# Design review: an antibody Fv against an SMI1/KNR4 family protein

The target, an SMI1/KNR4 family protein from Bacillota: MTYTEYLSKIKDSNINLERLNIVIGRKTNVPYSKGCYQENDIWYFYDVNERQDLVITKTGTEDEIFGYLYLITRALLKQYRS

The starting Fv: VH: QVQLQESGPGLVKPSETLSLTCTVSGFSSSEDLWHWVRQAPGKGLEWLGVINSSGASDYNTPFTSRLTISVDTSKNQFSLKLSSVTAADTAVYYCARETLDGDYHWGQGTLVTVSS VL: EIVLTQSPDFQSVTPKEKVTITCRASQSVGSNLHWYQQKPDQSPKLLIKHANQLLSGIPSRFSGSGSGTDFTLTINSLEAEDAATYYCQQDWSLPWTFGQGTKLEIK

A model of the two together, with the target as the first chain:
């Protein structure tokens, strides 16, 4: 899944990534955030713990990282139903 | 009506790989998520991981080095492989379907014993 | 990861009594908290989903309440068949986590 395909799916589903604490294209220190960024043509997925540590948990291609991010986004959708 | 059935060897030797298959009957969606959960005898429930129909997966932290979850959409199956097993991996293993609507469908579970 | 802590760990109860089991989450889970019953040598059975939604076929003496971090399972007028271990589970985020369980026994 490409970055553009991911954004299209999020828009079609009316998902607010900010409410899910999902950040794309940059790092953050906000606790419990999940995000991804690119450096030197490699994509990194990270989690931010309660101590504000940014921990890289997955590395890969655009396709691999946005496929993974979609899984995580899909798994977090239940937060909207609360 | 979707039904889930776990299958695989009930006995696995220490240091070998535990291998299970979850067979899905009935209609499923590409937006469904497929989970594995286990319960050791006399213990609580432990989430192992999840996979989607595209093969993207996420594993519980203690299992990231030993666990592989995979999907075969042509057979409506998803599988679990846990390498280097010990007696601590003796458990009832459950597969579970999570629909986009937030419904869960659980298999009946299968006991796997790790013993010499 | 979100830690779920149940209270009590164990309770011996007389039939017809009201039983209350609590589950506290280490961070808010909204209403994404579910309750399971597990009898000896059986699979876990979902009783209540989304904090307070009783599943079809579950006796009306079971009820759930709470949101955020504090949740309660109530059994009104306990029956002998309700002797079991009860678990809370959250699916607010991955990993799914379960409470340590509450074992109910009949006096």

The site was mostly helical. G67, Y68, Y70, L71, I72 and A75 formed a largely nonpolar surface, bordered by Q79 and the basic K9, R74 and K78. K58 lay on a strand, and M1 and S82 in loops.

Binder residues carry H: or L: for the heavy or light chain, target residues have no prefix, and numbering is sequential along each chain. Each mutant was compared with the parent sequence, meaning the best design up to that point. Nothing was measured: the structures were predicted, and every binding outcome was inferred from them.

## The basic residues and the Y68 surface

H:E31Q + L:G30Q was predicted to be severely damaging. In CDR-H1, H:E31 had formed a salt bridge with K9 and hydrogen bonds with Y70 and, through backbone, R74; L:G30 had only grazed S82. The mutant could not be placed reliably. Losing the charge opposite K9 was a plausible cause, though the light-chain replacement may have contributed.

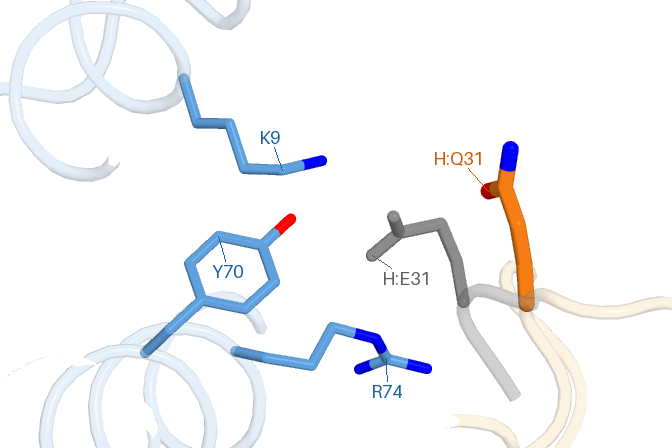
H:E31Q overlaid on the earlier pose, with the old side chain gray, the new one orange, and target K9, Y70 and R74 blue. Dashes in these pictures mark polar contacts in a single prediction; some don't hold up in repeat predictions, and the text doesn't count them.

H:A56E + L:Q27F underperformed in silico. In CDR-H2, the alanine had rested on L71, whereas the glutamate lay against G67 and Y68, perhaps a poor setting for a charge. L:F27 gave up the glutamine's contact with Y32. Elsewhere, the R74 salt bridge passed from H:E98 to H:E31, L:D91 gained one with K78, and backbone hydrogen bonds to R74 and S82 disappeared.

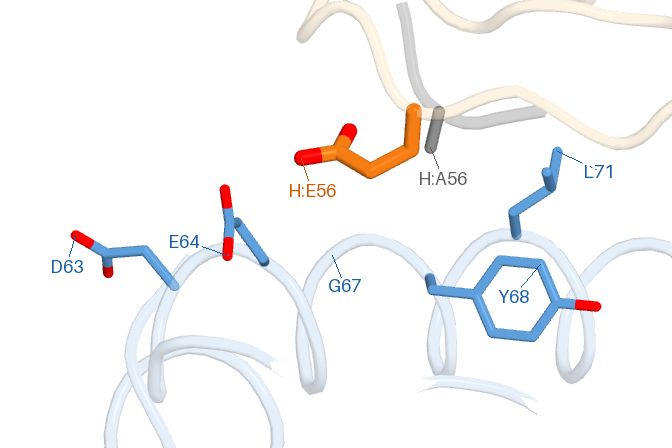
H:A56E beside target D63, E64, G67, Y68 and L71.

H:E98K + H:T99R was predicted to be very harmful. In CDR-H3, H:E98 had paired with both R74 and K78, and H:T99 had made a backbone hydrogen bond to R74. No dependable model of the complex emerged. Repulsion seemed likely, since the replacements removed an acid and brought positive charges toward a basic patch.

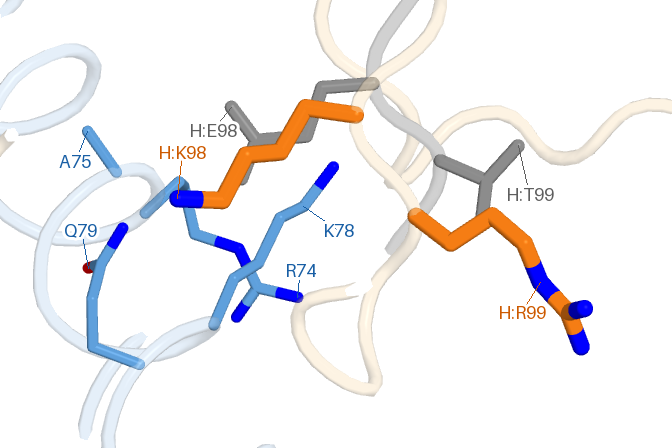
H:E98K + H:T99R with target R74, A75, K78 and Q79.

H:D58E + L:G30M underperformed badly in silico. The longer acid in CDR-H2 kept its hydrogen bond to Y68 but no longer packed against it, while methionine, like glycine, scarcely reached S82. The binder shifted, H:A56 left L71, and H:E98 lost its R74 salt bridge and its packing against K78.

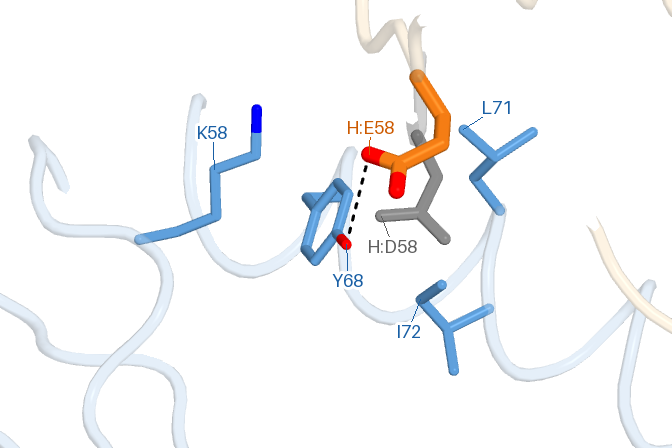
H:D58E among target K58, Y68, L71 and I72.

H:D58E + H:G102R was predicted to be helpful and became the parent sequence. H:E58 again kept only the Y68 hydrogen bond. In CDR-H3, a glycine that had brushed R81 gave way to an arginine lying against K78. H:E31 gained a salt bridge to R74, H:N52 bonded to the G67 backbone, and H:A56 moved from L71 to G67, while H:E98 lost the same contacts as in the previous mutant. With H:D58E common to both, the opposite outcomes pointed to its partner replacements.

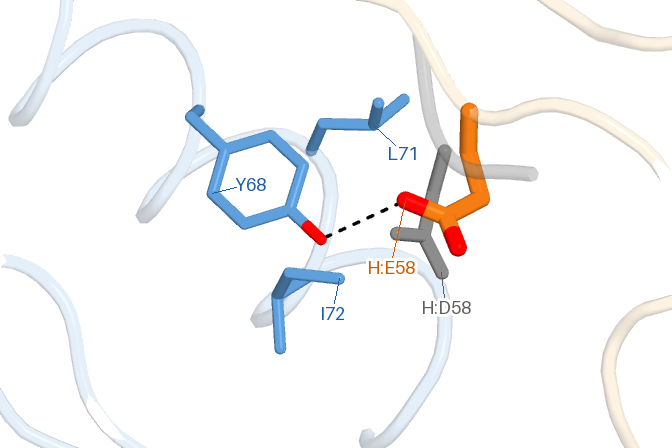
H:D58E next to target Y68, L71 and I72.

H:N52E + H:S57W was predicted to be highly damaging. H:E52 abandoned the G67 hydrogen bond to pair with K9 and lean on Y70. H:E31 lost both those partners and bonded to S13 instead, suggesting that the two acids competed for one site. Position H:57 hardly met the target as either serine or tryptophan.

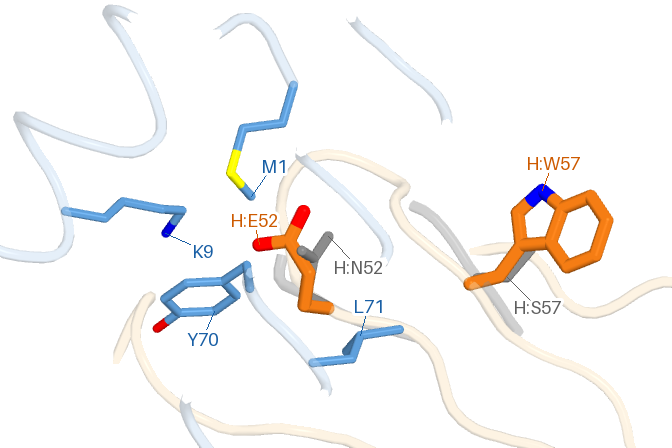
H:N52E + H:S57W near target M1, K9, Y70 and L71, with the old binder overlaid on the new pose.

## CDR-L3 and the stretch from A75 to Q79

H:R102Y + L:W92Y was predicted to be harmless but brought no gain, so the parent sequence stayed. H:Y102 lay against K78 as the arginine had, and L:Y92 preserved the tryptophan's packing and backbone hydrogen bond at Q79. L:D91 also settled against K78. The conserved contacts fitted the unchanged outcome.

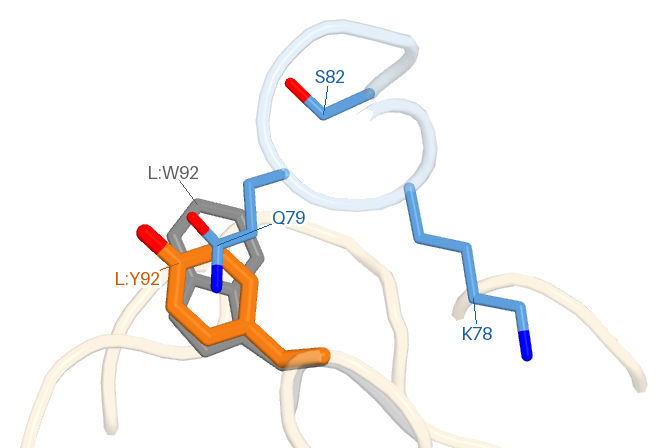
L:W92Y with target K78, Q79 and S82.

L:W92Y + L:L94F outperformed the parent sequence in silico, and both replacements were carried forward. Tyrosine again maintained the Q79 contacts. L:L94 had lacked a stable partner in the parent sequence, whereas the larger phenylalanine reached A75. Covering that small nonpolar residue may have supplied the gain, though L:L94F was not tested alone. The improvement came despite the charge of H:R102 now sitting near that of K78.

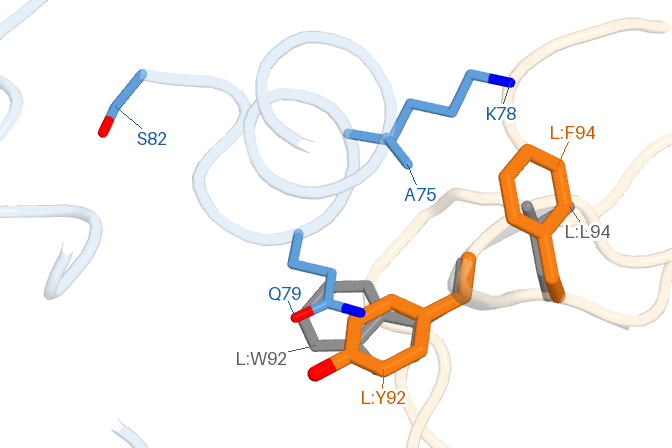
L:W92Y + L:L94F alongside target A75, K78, Q79 and S82.

## Around K9, R74 and K78

H:E31D + H:L100K was predicted to be tolerated, without an advantage, and was not kept. Aspartate retained the K9 salt bridge and the hydrogen bonds to Y70 and R74, but not the Y70 packing. H:K100 exchanged leucine's packing against R74 for a hydrogen bond to S13, and H:S30 gained one to K9. New polar contacts may have offset the lost packing.

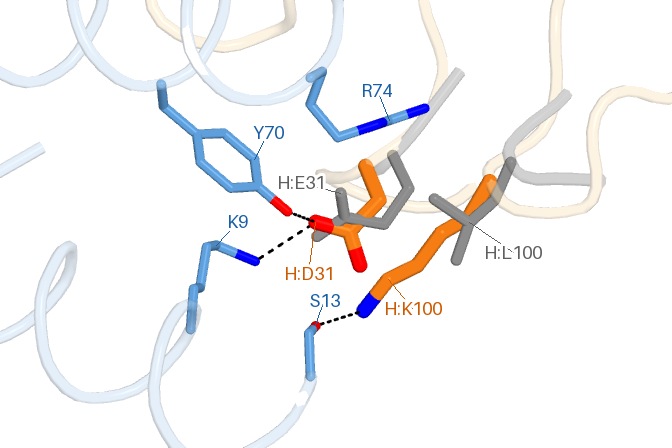
H:E31D + H:L100K with target K9, S13, Y70 and R74.

H:E98W + L:F94L underperformed by a wide margin in silico. Tryptophan forfeited the K78 salt bridge and found no lasting contact, while leucine still touched A75, making the missing acid the likelier cause. H:E58 gained a salt bridge to K58, but H:L33 lost L71, H:N52 its G67 bond, and H:A56 its Y68 packing.

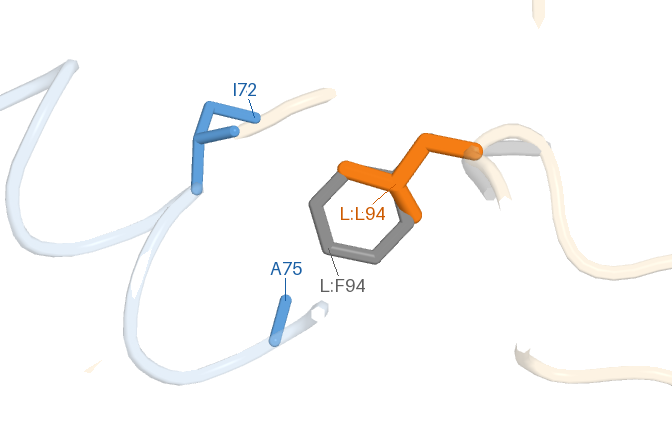
L:F94L near target I72 and A75, with the old binder superimposed on the new pose.

H:E31V + H:T99D was predicted to be strongly harmful. Valine kept the Y70 packing and the backbone bond to R74, but could neither pair with K9 nor hydrogen-bond to Y70. H:D99 made a backbone hydrogen bond to R74, which threonine had only skimmed. H:S30 also bonded to K9 and H:E98 paired with R74, yet these gains apparently could not substitute for an acid at H:31.

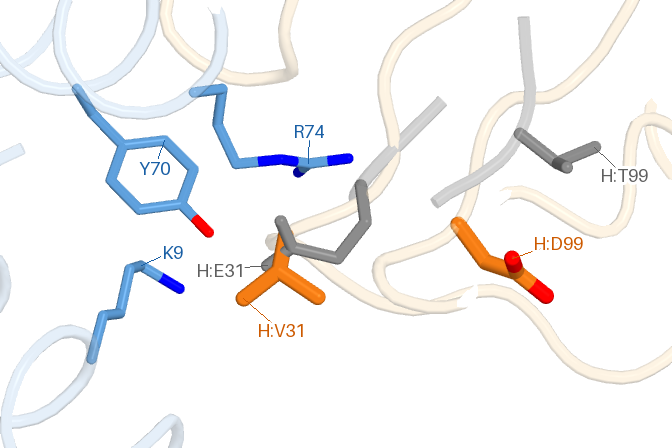
H:E31V + H:T99D beside target K9, Y70 and R74.

## The heavy-chain loops along the G67 to K78 helix

H:S54D + H:R102M was predicted to be damaging. Aspartate rested against M1, which serine had hardly reached. Methionine kept the K78 packing, added R81 and removed the close pairing of positive charges. These contacts did not explain the decline.

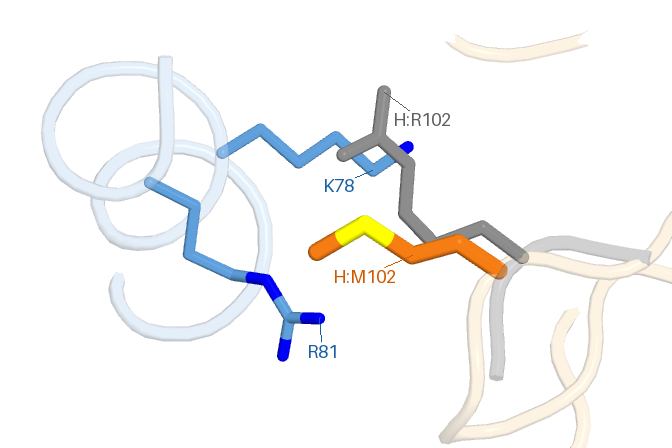
H:R102M with target K78 and R81.

H:L33N + H:S57A underperformed the parent sequence in silico. In CDR-H1, leucine had packed against L71 and R74, whereas the polar asparagine only grazed them. Position H:57 remained peripheral, so the lost packing offered the simpler explanation.

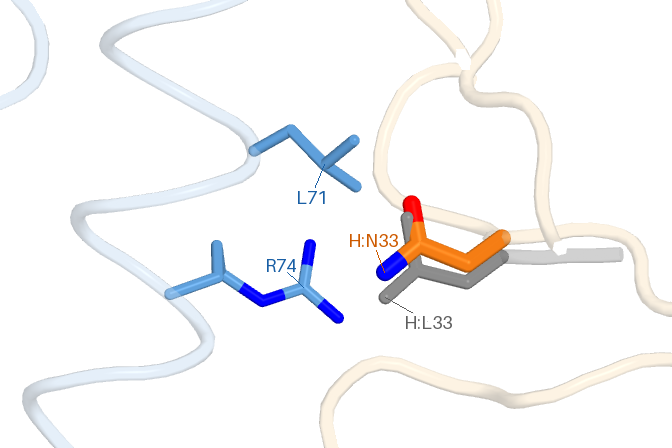
H:L33N opposite target L71 and R74.

H:A56V + H:L100I was predicted to be very damaging. H:A56 had sat against G67 and Y68, and H:L100 against R74; the mutant's placement was too uncertain to assign contacts. Both new side chains branch close to the backbone and may have crowded a snug fit.

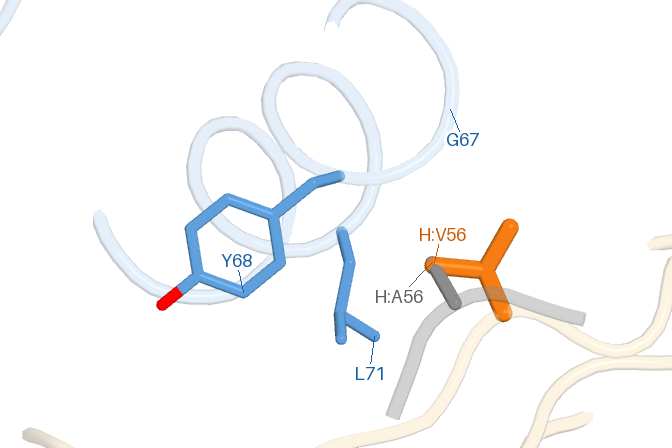
H:A56V beside target G67, Y68 and L71.

H:S54V + H:A56I underperformed severely in silico, again without a trustworthy bound model. Serine had lain at the fringe of M1 and G67, and alanine directly against G67 and Y68. A helical glycine lets a partner approach closely, so there may have been little room for more than a methyl group at H:56.

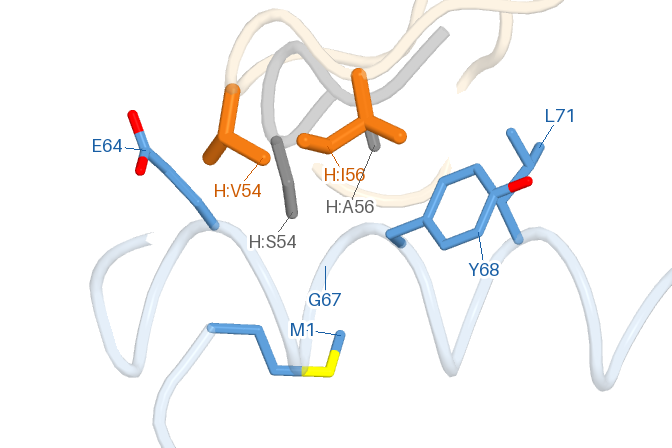
H:S54V + H:A56I with target M1, E64, G67, Y68 and L71.

H:L33Q + L:W96Y was predicted to be advantageous and was adopted. Glutamine kept leucine's packing against R74 but released L71. In CDR-L3, tryptophan had made no consistent contact, whereas tyrosine, which carries a hydroxyl, hydrogen-bonded to K78. H:A56 picked up L71 as H:V50 lost it. The K78 bond was a plausible source of the gain, but neither replacement was isolated.

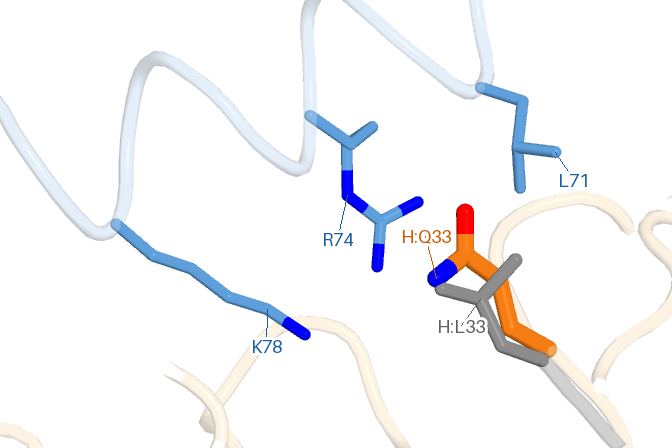
H:L33Q near target L71, R74 and K78.

## The interface as a whole

The best design overall: VH: QVQLQESGPGLVKPSETLSLTCTVSGFSSSEDQWHWVRQAPGKGLEWLGVINSSGASEYNTPFTSRLTISVDTSKNQFSLKLSSVTAADTAVYYCARETLDRDYHWGQGTLVTVSS VL: EIVLTQSPDFQSVTPKEKVTITCRASQSVGSNLHWYQQKPDQSPKLLIKHANQLLSGIPSRFSGSGSGTDFTLTINSLEAEDAATYYCQQDYSFPYTFGQGTKLEIK

It carried H:L33Q + H:D58E + H:G102R + L:W92Y + L:L94F + L:W96Y. It far outperformed the starting Fv in silico, and its interface was predicted with confidence.

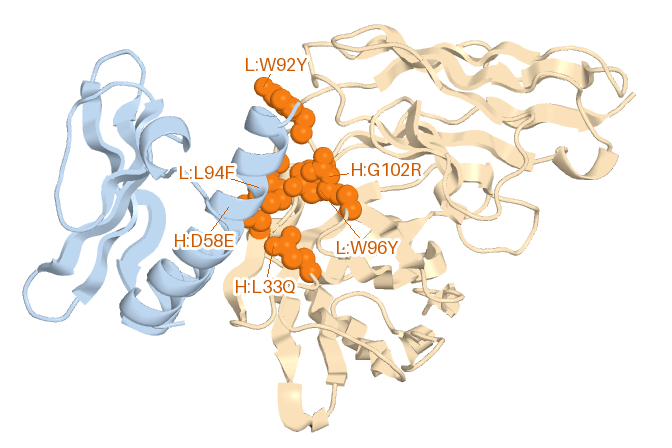
The whole final complex, with the target pale blue, the binder pale orange, and side chains that differ from the start as orange spheres.

The predictions favored acids facing the target's basic residues: H:E31 at K9 and R74, with a hydrogen bond to Y70, and H:E98 and L:D91 at K78. Aspartate was tolerated at H:31 in the one pairing tried. K78 was further held by hydrogen bonds from L:Y96 and L:N32, and by packing from H:102, where arginine or tyrosine appeared acceptable.

Along the helix, the models favored a small H:A56 against G67, Y68 and L71, asparagine at H:52 for the G67 backbone, and an acid at H:58 to hydrogen-bond with Y68. R74 suited side chains able to lie along it, such as leucine or glutamine at H:33 and leucine at H:100. Aromatics at L:92 and L:94 covered Q79 and A75, respectively.

Because replacements came in pairs, these preferences remained inferences. The patterns argued against removing the acid at H:31 or H:98, adding a competing acid at H:52, enlarging H:56, or giving up the R74 packing at H:33.